Substitutions in a nanobody directed at a Terrabacteria globin

An arginine on a loop of the target, a globin from the Terrabacteria group, stood out at the binding site, where acidic and polar side chains of the starting nanobody surrounded it. Much of the remaining site consisted of aromatic residues and methionines. All structures and outcomes described here were computed, and none was measured in an assay.

Target sequence: MEQTLYDQVGGEPFFEKLVAAFYVAIEQDELLRPMYPEDLEDSKRTMVLFLSQYWGGPTTYMQERGHPRLRMRHAPFRITKMARDHWMIAMSSALESVRSELTVDQFEEMTAYFEMAAHQMRNV

Starting nanobody: QVQLQESGGGLVQAGGSLRLSCKASGIIFRFADTTWYRQAPGKERELVALILPNGRTNTVDSVKGRFTISRDNVQNTVYLEMNNLKPEDTAVYYCNADTPFLFAEYWGQGTQVTVSS

The two are predicted to dock like this:
Amino acid sequence: MEQTLYDQVGGEPFFEKLVAAFYVAIEQDELLRPMYPEDLEDSKRTMVLFLSQYWGGPTTYMQERGHPRLRMRHAPFRITKMARDHWMIAMSSALESVRSELTVDQFEEMTAYFEMAAHQMRNV
Amino acid sequence: QVQLQESGGGLVQAGGSLRLSCKASGIIFRFADTTWYRQAPGKERELVALILPNGRTNTVDSVKGRFTISRDNVQNTVYLEMNNLKPEDTAVYYCNADTPFLFAEYWGQGTQVTVSS
């Protein structure tokens, strides 16, 4: 049976570690920080759940998607090229912090996903 | 700004079928999750089906086997194929696109589905 990437990287604890590192970088970035709520705990949890399900883990994200805390209010806005670049630097830093837990192929797959997501933000 | 437009709703007898469409003004469905929700009168909005950018899908148990979510990336459209409809499926159905780690969420205006007994 083929393992999911979620299982291969160690499941939810891996994504918790990755997301924690990402939000440490977000908190310290003066351009990005204002785009996020004052309390980041719901944001972190939502991201862990989304990424876990995306890469083949539990469907908890889908089960909780309609919950009010997952729909934290914020205005739609366009992401500038500078904000996108800062976001990707923060995510790259987080990925490097867990690099030793990833194969080359896993690291490349995750990096490509986040690069594509960040790039498309500006155009939607 | 991303815009989502639902269509395909209407009145149908129990046991019948409908196919809902959600057309995006751009390529949002390639990198955000897309969800069909429904809201019946007097009830909370509830998730029905989800499709992730990688194509993985999930449906809630109450409609599993009857509803299928799918996507056409060329048409920038997500579908909800609804079969063996029941009166309890009567609701306004909403299309949602979201990339939650970016706090960008878009909703369509909704399309009414009414299933008569």

Residues were numbered sequentially along each chain, without an antibody numbering scheme. Each mutant was made from the incumbent, the best nanobody up to that point.

L102F+F103L, in CDR3, ranked level with the starting design. F102 kept the leucine's packing against target W87 and M121 and also reached I79. L103 stayed on target Y36, exchanged H74 for S43 and formed a backbone hydrogen bond with A75, to no net benefit.

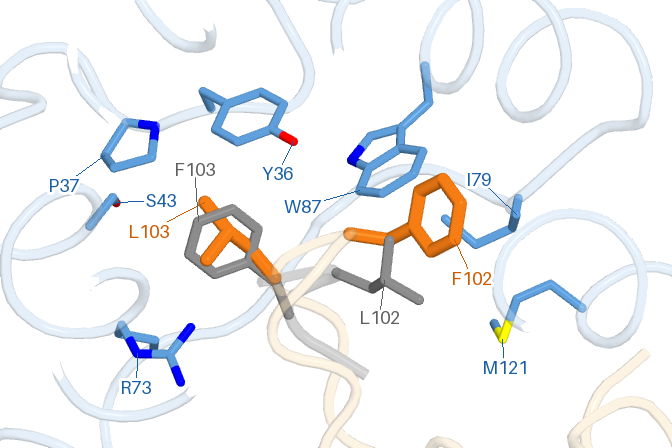
L102F+F103L beside target Y36, S43, I79, W87 and M121, with old side chains gray, new ones orange and target residues blue. The close-ups each come from a single predicted structure, whose polar contacts are dashed; the text counts only contacts that most of the models share.

P100E scored below the incumbent. The CDR3 proline had rested against target T46, F50 and Y61, and the mutant could not be placed reliably. A charge probably suited this largely aromatic surface poorly, and losing proline may have loosened the loop.

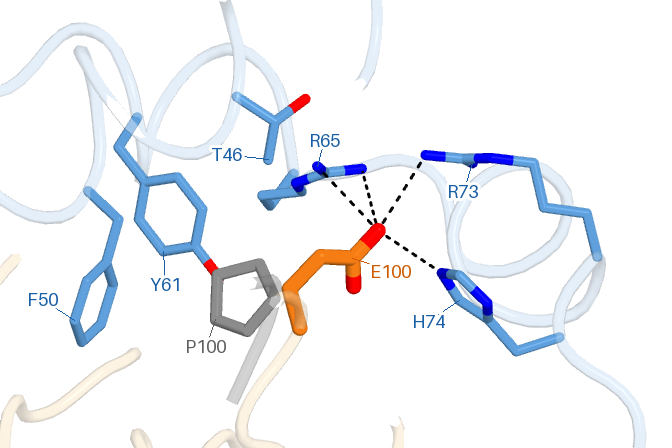
P100E with target T46, F50 and Y61.

I28L, in CDR1, left predicted binding unchanged. Neither side chain held a consistent contact with the globin.

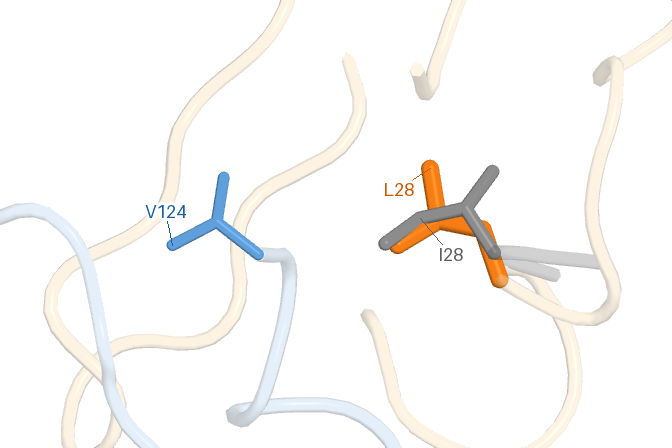
I28L with target V124.

N58D+F101L+F103K tied with the incumbent, although the nanobody shifted on the target. D58 still touched target M62, while K103 kept target Y36 and hydrogen-bonded to S43. L101 retained the phenylalanine's contacts with target M47, F50, W87 and Y113 and added L51 and F114, suggesting that this hydrophobic pocket did not require a ring.

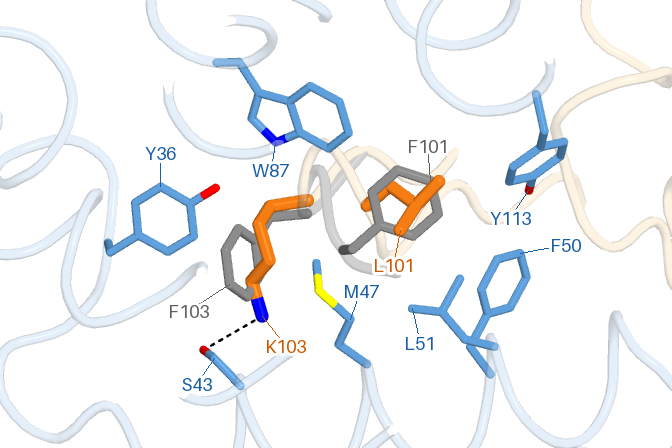
F101L and F103K among target Y36, S43, M47, F50, W87 and Y113.

D33E+L52I+F101Y made no appreciable difference to the ranking. E33 preserved the salt bridge to the loop arginine, target R65, but lost the hydrogen bond to Y61. I52 added target M62, and Y101 occupied the pocket with a hydrogen bond to target Y113. Gains and losses may have cancelled.

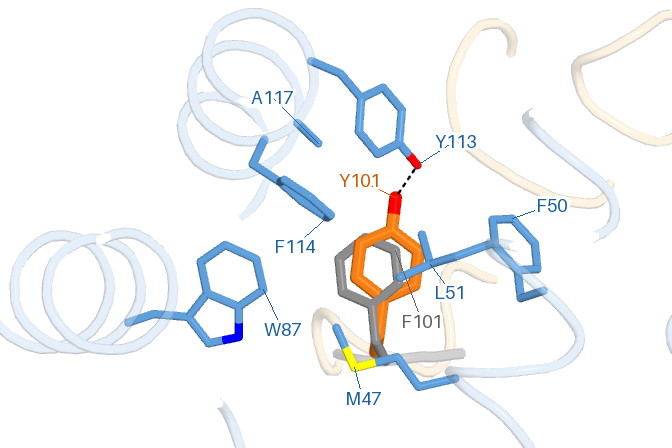
F101Y among target M47, F50, W87 and Y113.

L50W+D98S+F103N also came out even. W50 lay against target M62 as leucine had, and S98 replaced a salt bridge to target R65 with hydrogen bonds to Y61 and R65. N103 only grazed the globin, and binder D33 lost its own salt bridge, so charge pairing with the arginine appeared replaceable.

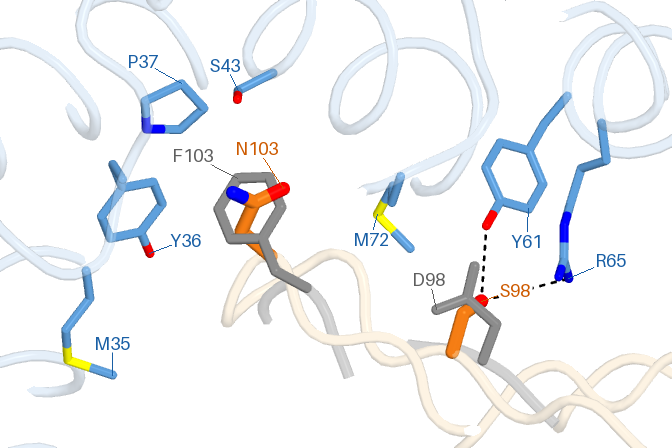
D98S and F103N near target P37, S43, Y61, R65 and M72.

With L50Q+D98E, predicted binding was reduced. L50 had covered target M62 and D98 had paired with target R65, but the mutant gave no dependable structure to show which substitution did the harm.

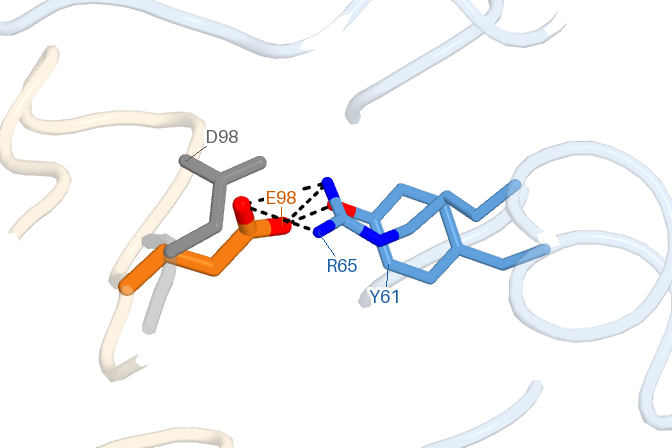
D98E with target Y61 and R65.

I28T scored about the same as the incumbent. T28 made a backbone hydrogen bond to target Q120, where isoleucine had made no lasting contact, but this apparently added little.

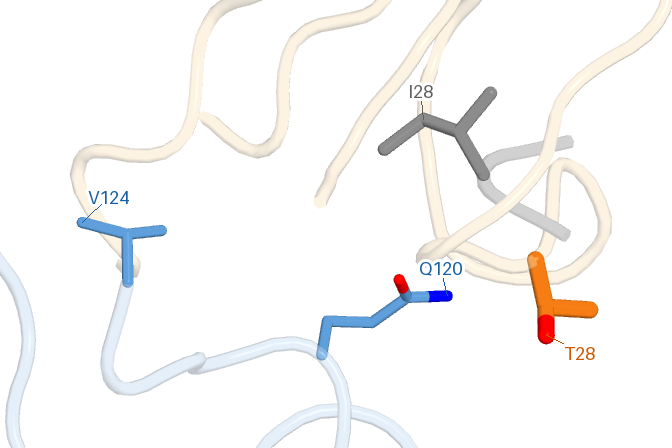
I28T with target Q120 and V124.

N54L, in CDR2, did not move the prediction. Leucine still packed against target Y54 but gave up the hydrogen bond to its backbone, which therefore seemed dispensable.

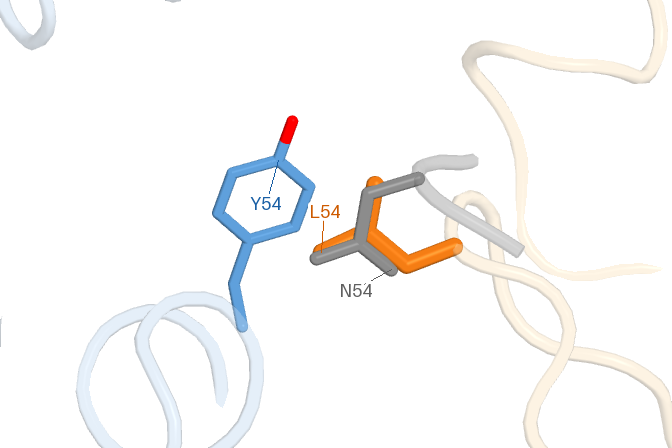
N54L beside target Y54.

R56Q+D98M+L102F came out ahead in the prediction and replaced the starting design as incumbent. M98 traded the salt bridge for packing against target Y61, R65 and M72, F102 added target I79, and binder position 56 remained peripheral. Methionine plausibly suited the nonpolar stem of the arginine and its neighbours, although no mutant isolated that effect.

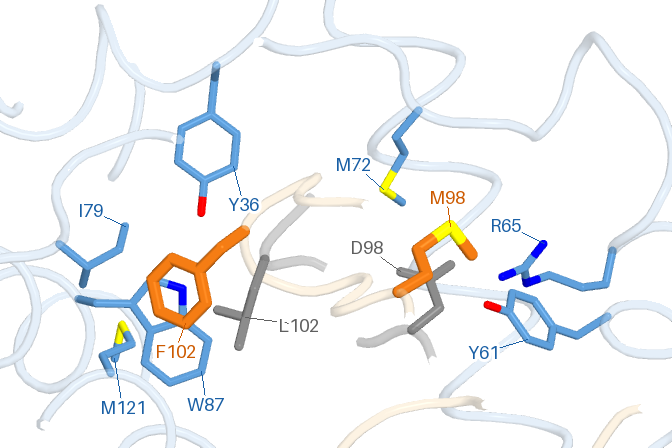
D98M and L102F among target Y61, R65, M72, I79, W87 and M121.

F101L+F103L ranked far better and was carried forward. L101 touched less of the pocket than phenylalanine had, keeping target M47, L51 and Y113, and its backbone hydrogen bond moved from target Y36 to W87. L103 kept target Y36 and S43, while binder F102 gained target A117. The smaller side chains may have let CDR3 settle more comfortably. Each had appeared earlier in a neutral mutant, so the benefit seemed to depend on their pairing or on the surrounding sequence.

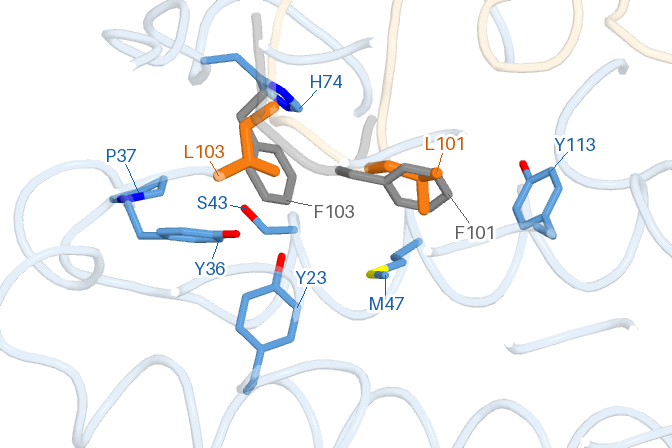
F101L+F103L with target Y36, S43, M47 and Y113.

E105W fell behind the new incumbent. The CDR3 glutamate had formed a salt bridge with target R65 and a hydrogen bond to the backbone of M72. Tryptophan instead lay against target R71 and R73, which apparently did not compensate.

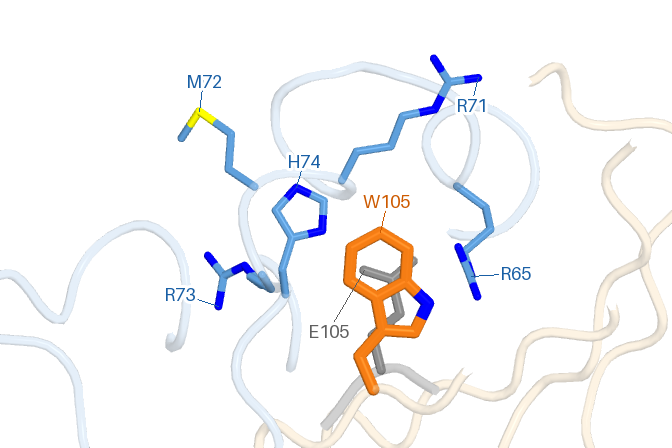
E105W near target R65, R71, M72 and R73.

Q56R+F102L+L103F, all returns to starting residues, scored far below the incumbent. R56 lost the glutamine's hydrogen bond to target Q53, and L102 kept target M121 but lost W87 and A117. F103 touched more of the globin, yet binder L101 lost target M47. The combination suggested that it mattered where the loop carried its bulk.

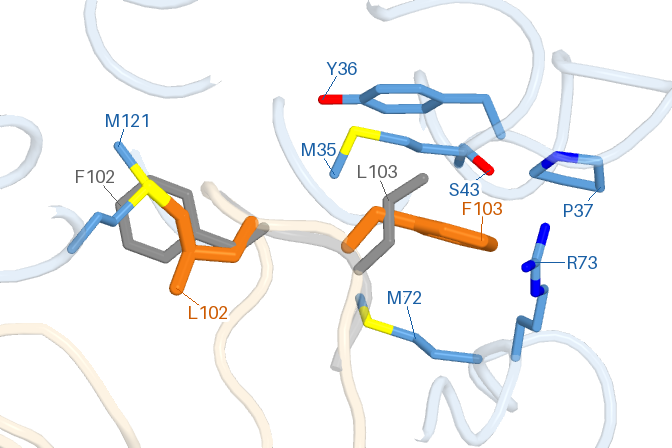
F102L and L103F with target Y36, P37, S43, M72 and M121.

F31V improved predicted binding, and this mutant became the incumbent. In CDR1, valine kept the contacts with target M116 and A117 and gave up Y113. Binder I27 replaced I28 against target Q120, and binder T35 gained a hydrogen bond to target R65. A compact nonpolar side chain probably fitted this helix surface better than a ring.

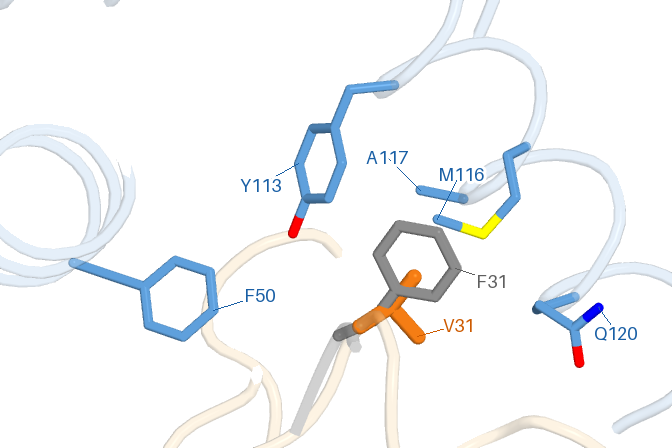
F31V beside target Y113, M116, A117 and Q120.

V31S+L101H ranked far worse. S31 kept target A117 but lost M116. H101 hydrogen-bonded to target Y113 but no longer reached L51. Burying a polar imidazole may have cost more than the bond returned, unlike the more hydrophobic tyrosine tolerated earlier, though the serine could also have contributed.

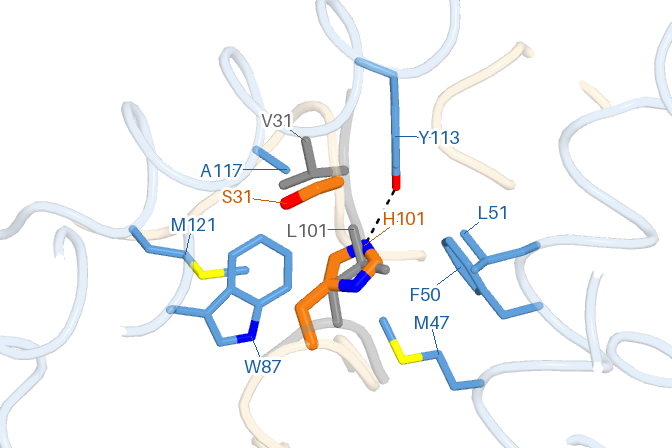
V31S+L101H among target F50, L51, W87, Y113 and A117.

L103A was on a par with the incumbent and was not retained. Leucine had spanned target Y36, P37, S43, M72 and H74, whereas alanine touched only Y36. Broad coverage of this patch appeared to matter little.

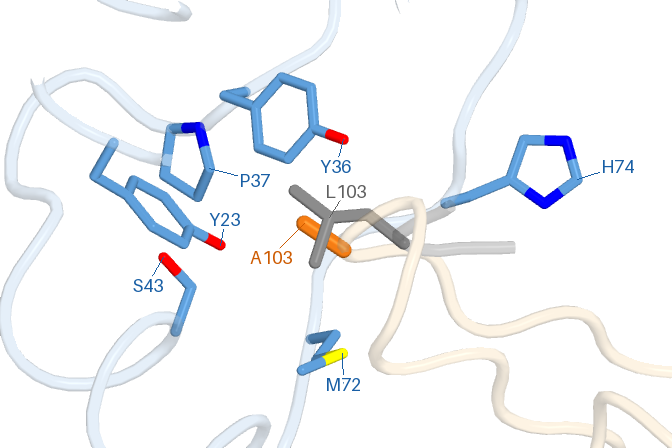
L103A with target Y36, P37, S43, M72 and H74.

I28L+V31F+M98E sharply reduced predicted binding. L28 reached target Q120, F31 regained target Y113, and E98 formed a salt bridge with target R65 but lost the methionine's packing on Y61. Undoing the favorable valine probably explained some of the loss, and a charge at binder position 98 may have added to it.

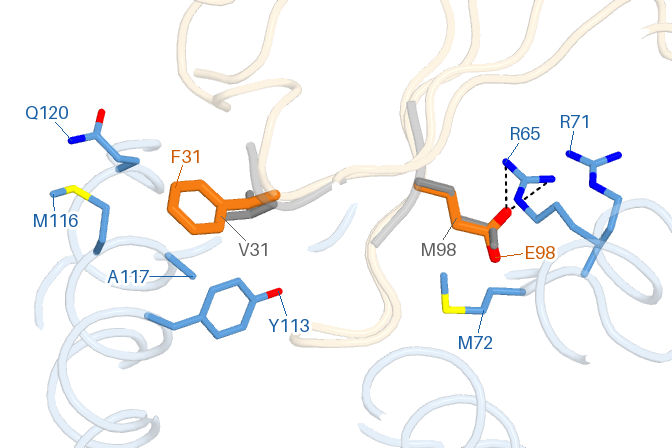
V31F and M98E near target R65, M72, Y113, M116 and Q120.

T35W+M98Q came out far behind in the prediction. W35 replaced a hydrogen bond to target R65 with packing on R65 and G66. Q98 hydrogen-bonded to the arginine but lost target Y61 and M72. Crowding by tryptophan, loss of the methionine's nonpolar contacts, or both could have been responsible.

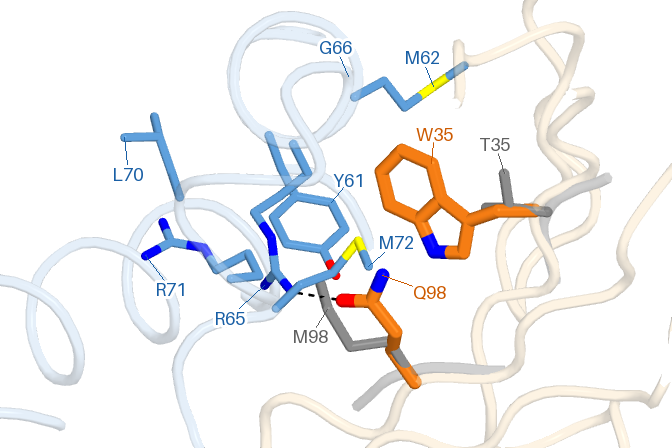
T35W+M98Q around target Y61, R65, G66 and M72.

The best design overall carried F31V+R56Q+D98M+F101L+L102F+F103L. It ranked far better than the starting nanobody, and its interface was predicted with confidence.

Final sequence: QVQLQESGGGLVQAGGSLRLSCKASGIIFRVADTTWYRQAPGKERELVALILPNGQTNTVDSVKGRFTISRDNVQNTVYLEMNNLKPEDTAVYYCNAMTPLFLAEYWGQGTQVTVSS

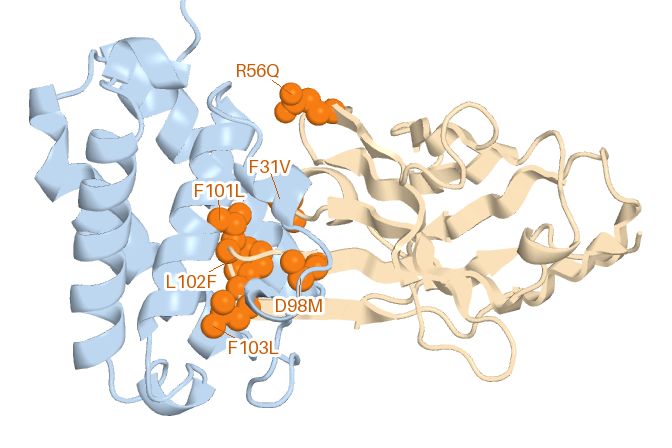
The whole final complex, with the target pale blue, the nanobody pale orange and side chains that differ from the start as orange spheres.

The predictions favored a hydrophobic CDR3 with its bulk carefully distributed. Binder M98 lay against target Y61, R65 and M72, and binder P100 against target T46, F50 and Y61. Leucine at binder position 101 filled the pocket lined by target F50, L51 and Y113, and phenylalanine at 102 covered target I79, W87 and M121. At binder position 103, leucine or alanine sufficed. Support for the residues at 98, 101 and 102 came only from combined substitutions.

Around this core, the predictions preferred a compact valine at binder position 31, facing target M116 and A117, and glutamate over tryptophan at binder position 105. Binder D33, T35, Y37 and N96 supplied polar partners for target R65, while CDR2 covered target Q53, Y54 and M62. They disfavored glutamate at binder position 100, a return to phenylalanine at 31, and combinations that put glutamate or glutamine at 98, histidine at 101 or leucine back at 102. An added contact or salt bridge was not in itself a sign of better predicted binding.